Student: The target is the heavy metal transport/detoxification protein from Natronorubrum bangense: MIGCRESSDVSYTENTPVRYPTSPKTERSLPSRPETPAMKQTTLEVTGMACDGCEATVTDALEALEGVASATADHEAGEVRVEHDETTVDEITVSGTIEDAGYDVAT

The starting nanobody, numbered sequentially along its chain, is: EVQLVESGGGLVQTGGSLRLSCTASGSITNFIYMGWYRQVPGTQYELVAGINRSGRLYYEDSVKGRFTISRDNAKNTLYLQMNSLKPEDTGMYYCAGLRRGATRRSWGQGTQVTVSS

Predicted starting complex, target first:
């Protein structure tokens, strides 16, 4: 069993994804509410997570990426679900981040 | 900060081949993954091919069997061998990757690939 590592608690209030107006920033037509990027929900099969601490390690790593709105991990189901802007965070980014955290992504 | 510099683009006839290179200013073993993206004018970037740190390969369906991604860690270089090129492959090709600990991808400046009929 791989030991799960505690993540640092860092505030990201000022580093929200909405600070990225540079990608096709033409025509944000409703400035009175936040422009939501084109969000995609991706579910991956992930093995090697043994406990809630492993789940937190994965979700913390994914949520640190600009363009990830949320991530959840379920070690019993062997699944990780990510809500992300696919133009800034694509599937290779998600799978690579999970693998770098120490867990295996199934095809 | 690491810089990525692409080369090898150009004009080629349908059925031709090109090999793109992407040289990093630092070690490419620090990348969680690297890949090639392309953009046809008026569209979003799309991942063409990728390789993660463990060697796992990714290919867009339209390029499978025609394109091959590879890397040479000693030369800090990522390659894309493009065979059987089609006009639909025309676009600006970018090398990109995510370094360990980074929050966003590093991108090259791009190299133009134009496939004539």
């Amino acid at each position: 069993m791989i030991g799960c590592r505690e993540s640092s608690d860092v505030s990201y209030t000022e580093n929200t994804p909405v600070r990225y107006p540079t990608s096709p920033k033409t025509e944000r037509s409703l400035p009175s509410r936040p422009e939501t990027p084109a969000m995609k929900q991706t579910t991956l099969e992930v093995t090697g997570m043994a406990c809630d601490g492993c789940e937190a390690t994965v979700t913390d790593a994914l949520e640190a990426l600009e363009g990830v709105a949320s991530a959840t991990a379920d070690h019993e189901a062997g699944e990780v679900r990510v809500e992300h802007d696919e133009t800034t965070v694509d599937e290779i980014t998600v799978s690579g981040t999970i693998e770098d955290a120490g867990y295996d992504v199934a095809t | 900060e690491v810089q990525l510099v692409e080369s090898g683009g150009g004009l080629v006839q349908t059925g031709g081949s090109l090999r793109l290179s992407c040289t990093a200013s630092g070690s490419i073993t620090n990348f969680i993954y690297m890949g090639w993206y392309r953009q046809v004018p008026g569209t979003q970037y799309e991942l063409v091919a990728g390789i993660n740190r463990s060697g796992r390969l990714y290919y867009e369906d339209s390029v499978k069997g025609r394109f091959t991604i590879s890397r040479d860690n000693a030369k800090n270089t990522l390659y894309l061998q493009m065979n059987s090129l089609k006009p639909e492959d025309t676009g600006m090709y970018y090398c990109a990757g995510l370094r360990r600990g980074a929050t966003r991808r590093s991108w090259g400046q791009g190299t133009q690939v134009t496939v004539s009929s």

Tutor: All structures and outcomes here come from computation, not experiment.

Student: Is binding up, down or flat after the nanobody mutations p.Ile32Leu and p.Leu98Val?

Tutor: Far down, in the prediction. In the starting binder, Ile32 rests against target Gly96 and Asp100, and Leu98 against target Leu65. The variant has no reliable pose, so neither conservative swap can be singled out.

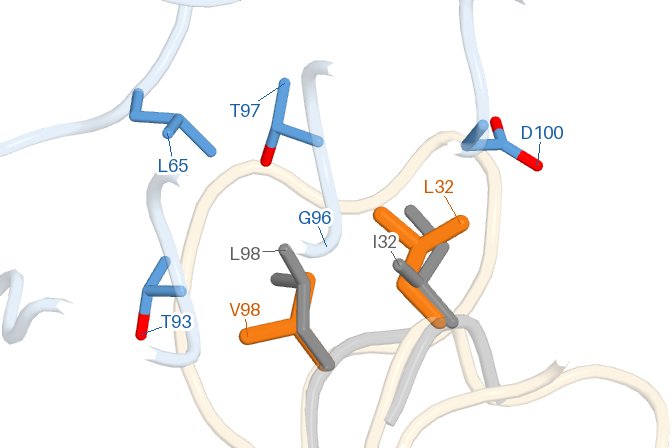
Mutations p.Ile32Leu and p.Leu98Val on the earlier pose, with old side chains gray, new ones orange, and target residues including Leu65, Gly96 and Asp100 blue. In every panel, a dashed line is a polar contact in that particular model; a bond that most other predictions lack is treated as absent in the text.

Student: Is the variant with p.Tyr33Leu, p.Gly50Asn and p.Ala102Asn worse at binding than the incumbent, our best design so far?

Tutor: Yes, it is predicted to be far worse. Binder Tyr33 lies against target Ile92 and Thr93 and hydrogen bonds to the latter, which leucine's side chain cannot do. Binder Gly50 and Ala102 only graze the target. With no dependable structure, the cause stays open.

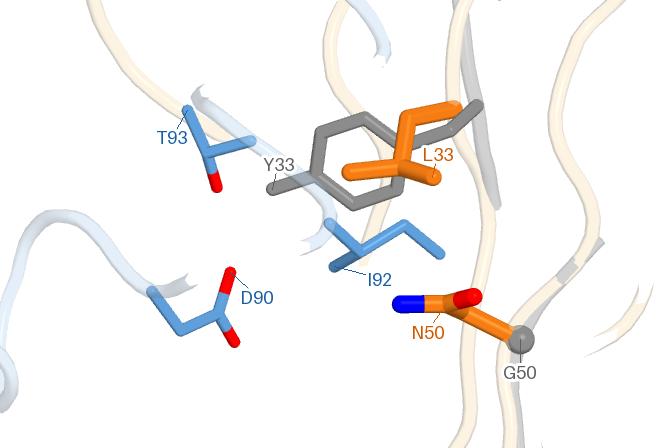
Mutations p.Tyr33Leu and p.Gly50Asn on the earlier pose, with target Asp90, Ile92 and Thr93.

Student: Is complex formation favoured or disfavoured by p.Arg53Ser with p.Tyr58Phe?

Tutor: Favoured in the model, so this becomes the incumbent. In the binder's CDR2 loop, Arg53 hardly meets target Asp100, whereas serine hydrogen bonds to it. Phe58 gives up tyrosine's hydrogen bond to target Ser95 but stays against target Ile92. Either mutation could supply the gain.

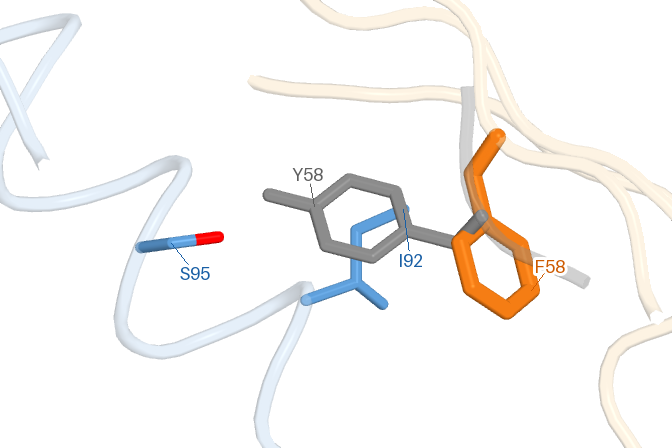
Mutation p.Tyr58Phe with target Ile92 and Ser95.

Student: Suppose someone swaps in p.Tyr33His, p.Ser54Thr and p.Arg56Tyr. Is that an upgrade for binding?

Tutor: No, a large predicted downgrade, with no trustworthy pose. Tyrosine lacks the charge for binder Arg56's salt bridge to target Glu99. That may matter, but the well-packed Tyr33 and the lightly engaged Ser54 change too.

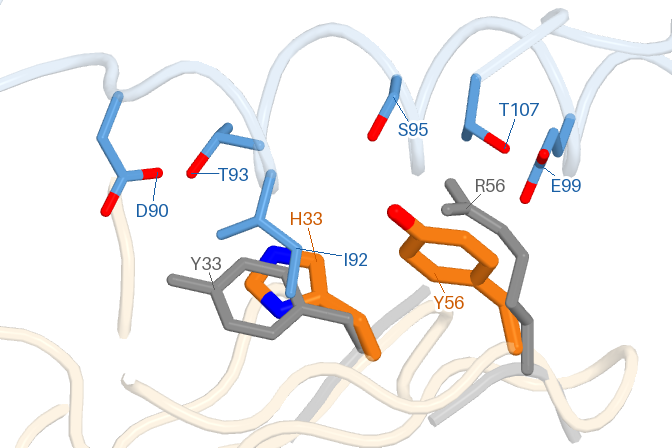
Mutations p.Tyr33His and p.Arg56Tyr on the earlier pose, with target Ile92, Thr93 and Glu99.

Student: Predict the consequence of p.Arg105Tyr for target engagement.

Tutor: Much weaker engagement is expected. Arg105, in the binder's CDR3, forms a salt bridge with target Asp90 and a hydrogen bond to the backbone of target Thr87. The variant cannot be placed reliably, plausibly because a neutral ring cannot supply that charge pairing.

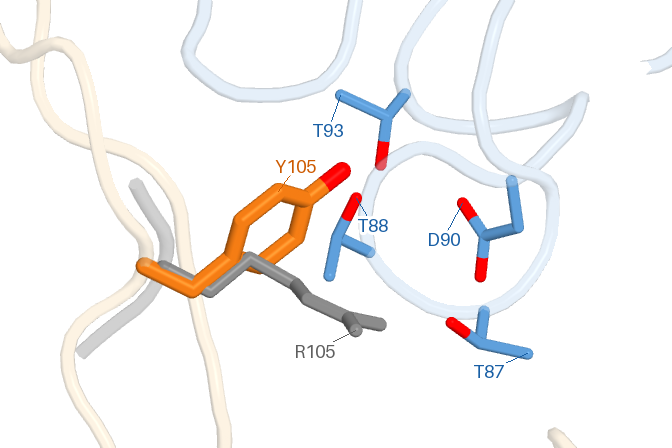
Mutation p.Arg105Tyr on the earlier pose, with target Thr87, Thr88 and Asp90.

Student: Should p.Arg105Leu be adopted or avoided?

Tutor: Avoided, as predicted binding drops steeply and again no convincing pose emerges. Leucine offers neither arginine's charge nor its side-chain hydrogen bond donors, which suggests that hydrophobic bulk is no substitute here.

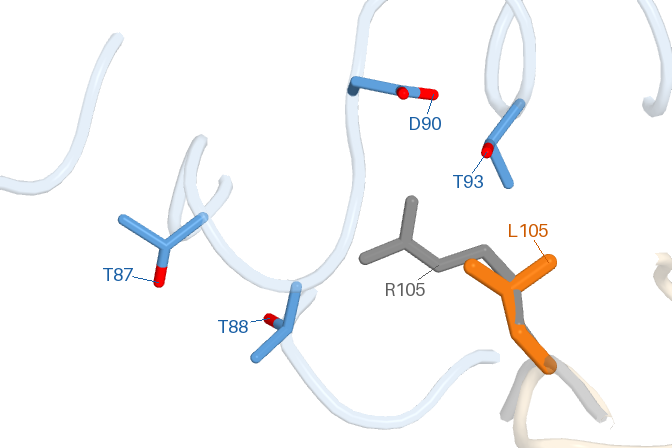
Mutation p.Arg105Leu on the earlier pose, with target Thr87, Thr88 and Asp90.

Student: Up, down or flat after p.Tyr33Ile, p.Arg56Leu and p.Arg104Tyr?

Tutor: Predicted binding is down. Binder Ile33 keeps the packing but loses the hydrogen bond to target Thr93. The salt bridges from Arg56 to target Glu99 and from Arg104 to target Glu66 also go. The binder shifts and its Tyr37 settles against target Asp90, apparently too little compensation.

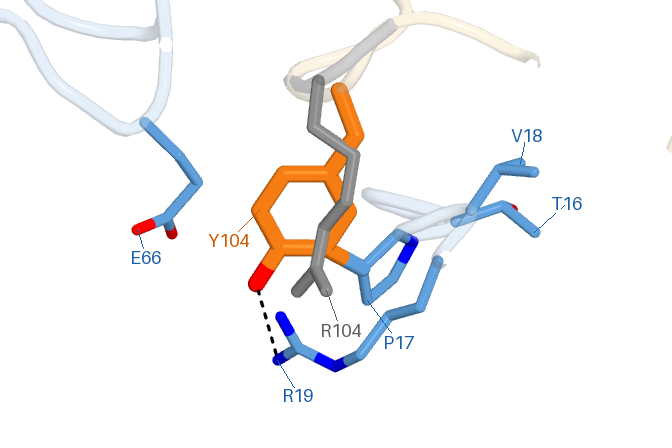
Mutation p.Arg104Tyr, with the old binder laid onto the new pose, near target Val18, Arg19 and Glu66.

Student: Does the variant with p.Asn52Leu, p.Phe58Tyr and p.Arg100Ser bind worse than the incumbent?

Tutor: No, it is predicted to bind better, and it takes over. Binder position 52 trades a hydrogen bond to target Glu99 for nonpolar contact with target Ile92. Ser100 hydrogen bonds to target Asp100 in place of arginine's packing and salt bridge, while Tyr58 makes no lasting contact. The gain belongs to the set, and each member need not help.

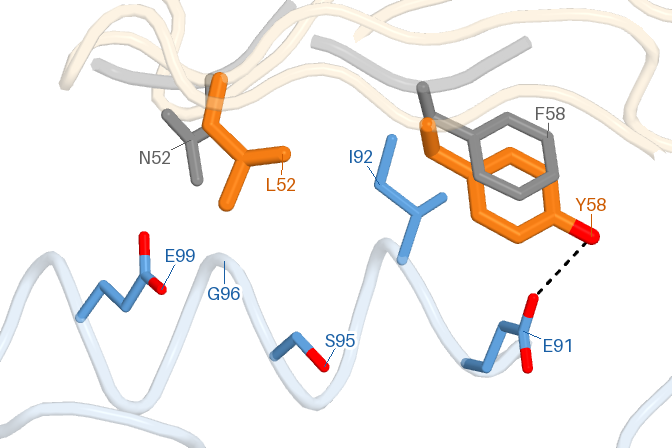
Mutations p.Asn52Leu and p.Phe58Tyr with target Ile92, Ser95, Gly96 and Glu99.

Student: Does p.Tyr58Phe alone favour or disfavour the complex?

Tutor: It favours the modelled complex and is carried forward. Binder Phe58 regains contact with target Ile92, and Leu52 now also reaches target Gly96. Only a hydroxyl is removed, so this patch seems to prefer a wholly nonpolar ring.

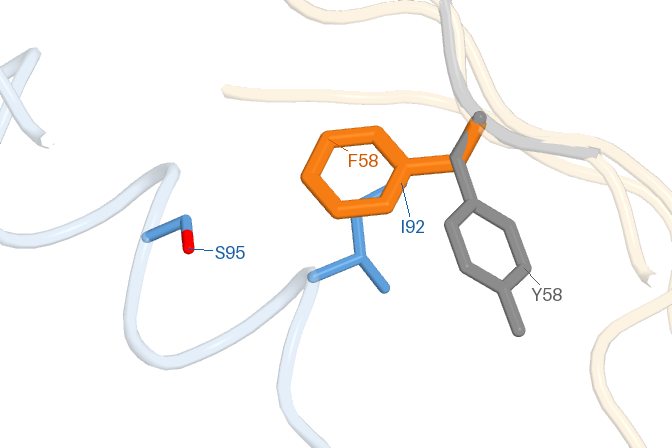
Mutation p.Tyr58Phe, with the old binder laid onto the new pose, near target Ile92 and Ser95.

Student: Would swapping in p.Leu52Gln be an upgrade?

Tutor: No, a large downgrade in computed binding. Binder Leu52 fits against target Ile92, Gly96 and Glu99. Glutamine keeps the first of these and hydrogen bonds to target Ser95, while new packing appears elsewhere, on target Thr97 and Ala64. Those additions apparently cannot replace leucine's nonpolar cover of the helix, perhaps because burying an amide means stripping away its water.

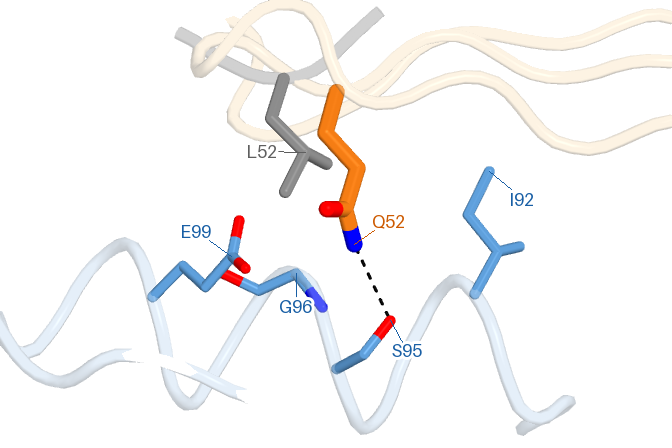
Mutation p.Leu52Gln with target Ile92, Ser95, Gly96 and Glu99.

Student: What do you predict for engagement with p.Leu52Thr, p.Phe58Leu and p.Arg104Ser?

Tutor: It is expected to be much weaker. Binder Thr52 hydrogen bonds to target Glu99 but loses leucine's packing, Leu58 still meets target Ile92, and Ser104 only brushes target Glu66, where arginine rests against it. The pose moves, and binder Ser100 loses its bond to target Asp100, so the cost may be shared.

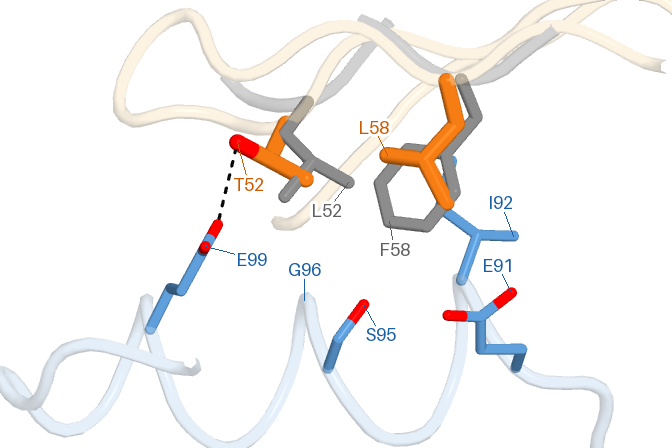
Mutations p.Leu52Thr and p.Phe58Leu with target Ile92, Gly96 and Glu99.

Student: Should p.Arg56Ser with p.Arg104Ile be adopted or avoided?

Tutor: Avoided, because modelled binding falls sharply, leaving no credible pose. In the incumbent, Arg56 pairs with target Glu99 and hydrogen bonds to the backbone of target Val105. Serine is uncharged and probably too short for that job, though replacing Arg104 beside target Glu66 may also contribute.

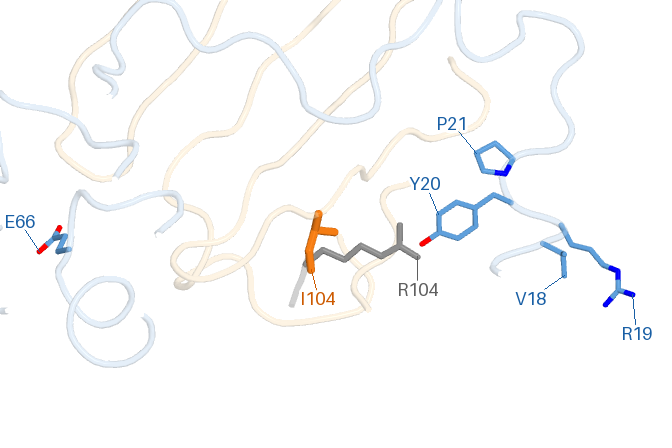
Mutation p.Arg104Ile with target Val18, Arg19, Tyr20 and Glu66.

Student: Is binding up, down or flat with p.Tyr33Phe, p.Ile51Leu and p.Arg56Trp?

Tutor: Far down, by prediction. Binder Phe33 keeps its packing but has no hydroxyl for target Thr93, and Trp56 leans on target Thr107 in place of arginine's polar contacts. Position 51 stays marginal. The binder also shifts, taking Phe58 off target Ile92.

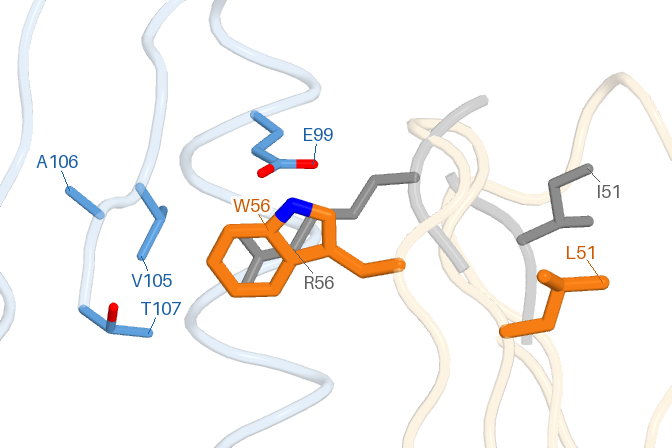
Mutations p.Arg56Trp and p.Ile51Leu with target Glu99, Val105 and Thr107.

Student: Is the p.Arg105Lys variant worse at binding than the incumbent?

Tutor: Yes, worse in the model. Lysine preserves the salt bridge to target Asp90 and the bond to the target's Thr88 backbone, but loses the packing there and the bond to target Thr87. Binder Arg56 gains contact with target Thr107. Charge seems to do part of the work at position 105, and arginine's broad, hydrogen-bonding guanidinium group the rest.

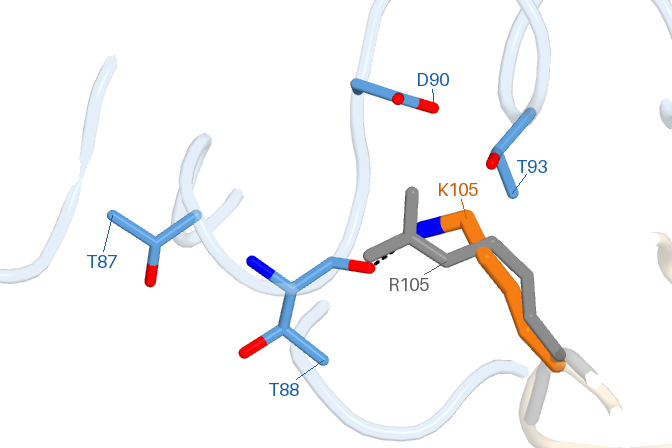
Mutation p.Arg105Lys with target Thr87, Thr88 and Asp90.

Student: Is complex formation favoured or disfavoured by p.Leu52Asn with p.Thr103Phe?

Tutor: Strongly disfavoured in the prediction, with no reliable pose. Binder position 52 turns polar again, which fits the glutamine result. Binder Thr103 bonds to target Glu66 backbone to backbone, as phenylalanine could in principle, so that contact doesn't reveal its share of the loss.

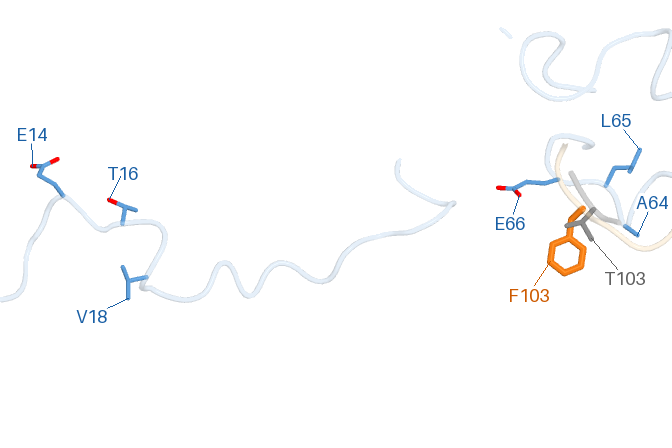
Mutation p.Thr103Phe with target Ala64, Leu65 and Glu66.

Student: Suppose p.Arg56Gln, p.Phe58Asn and p.Gly101Asn go in. Is that an upgrade?

Tutor: No, a large computed downgrade. Binder Gln56 only skims target Glu99 and Thr107, Asn58 loses hold of target Ile92, and position 101 has no stable contact either way. As the pose shifts, binder Leu52 leaves target Gly96, and Ser54 loses its hydrogen bond to target Glu99.

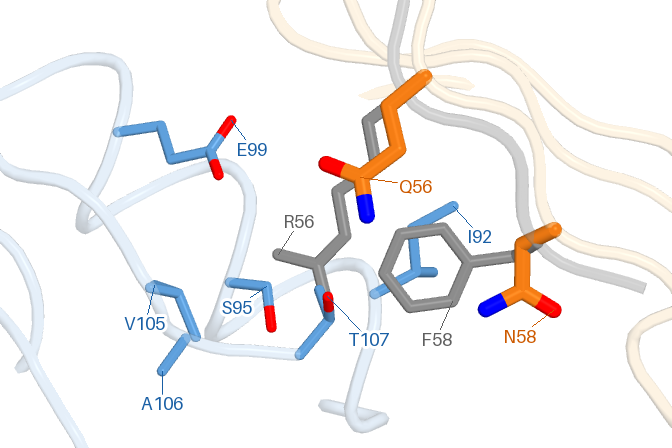
Mutations p.Arg56Gln and p.Phe58Asn with target Ile92, Glu99 and Thr107.

Student: Predict how p.Ile32Arg with p.Ser54Lys affects engagement.

Tutor: Weaker engagement is expected. Binder Arg32 keeps isoleucine's packing partners, adds packing and a hydrogen bond with target Thr97, and forms a salt bridge with target Asp100. Lys54 exchanges the hydrogen bond to target Glu99 for a salt bridge to target Asp104. These contacts look richer and don't explain the decline.

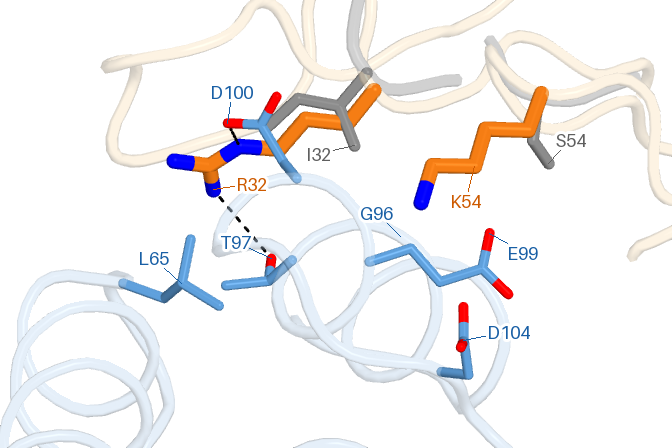
Mutations p.Ile32Arg and p.Ser54Lys with target Thr97, Glu99, Asp100 and Asp104.

Student: Should p.Arg104Met with p.Arg105Tyr be adopted or avoided?

Tutor: Avoided, since predicted binding drops greatly and the variant cannot be positioned with confidence. The binder loses positive charges beside target Glu66 and Asp90. Tyrosine at 105 is very costly alone in an earlier variant, so methionine's effect is unclear.

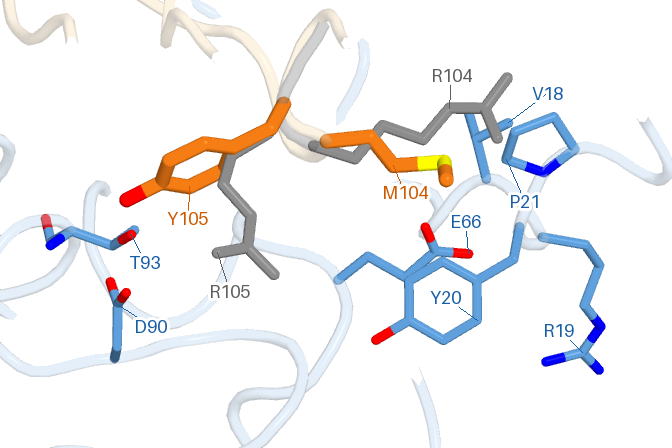
Mutations p.Arg105Tyr and p.Arg104Met on the earlier pose, with target Glu66, Asp90 and Thr93.

Student: Which design is best overall?

Tutor: The incumbent carrying p.Asn52Leu, p.Arg53Ser, p.Tyr58Phe and p.Arg100Ser. It is predicted to bind far better than the start, with moderate confidence in its interface. Its sequence is: EVQLVESGGGLVQTGGSLRLSCTASGSITNFIYMGWYRQVPGTQYELVAGILSSGRLFYEDSVKGRFTISRDNAKNTLYLQMNSLKPEDTGMYYCAGLRSGATRRSWGQGTQVTVSS

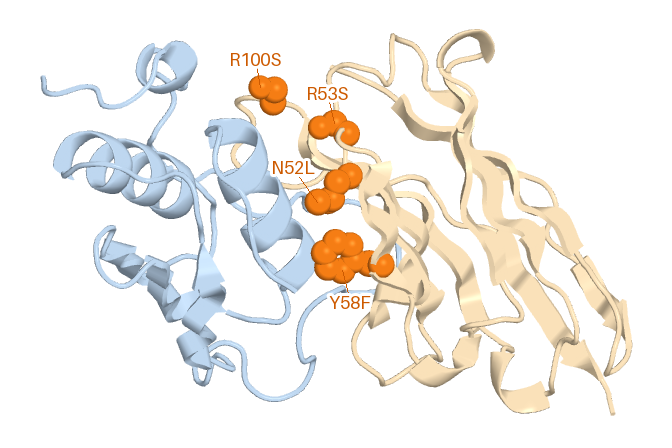
The whole final complex, with the target pale blue, the binder pale orange and side chains that differ from the start as orange spheres.

Student: What does this target want from a binder?

Tutor: The predictions favour nonpolar cover for the target helix around Ile92 and Gly96, supplied by binder Leu52 and Phe58. Single mutations support leucine over glutamine and phenylalanine over tyrosine. Binder Ile32, Tyr33 and Leu47 also lie against this helix, with Tyr33 hydrogen bonding to target Thr93.

Around that patch, they favour well-placed partners for the target's acidic residues. The clearest is binder Arg105, which reaches target Asp90 and the nearby backbone, and which even lysine cannot match. Binder Arg56 and Ser54 serve target Glu99, Thr103 and Arg104 meet target Glu66, and a small Ser100 appears sufficient for target Asp100.

They argue against polar side chains at binder position 52 and uncharged ones at 105. Replacing binder Tyr33, Arg56 or Arg104 also looks risky, though that evidence comes only from combined mutations. An added hydrogen bond or salt bridge does not by itself mean better predicted binding, especially when it displaces nonpolar packing.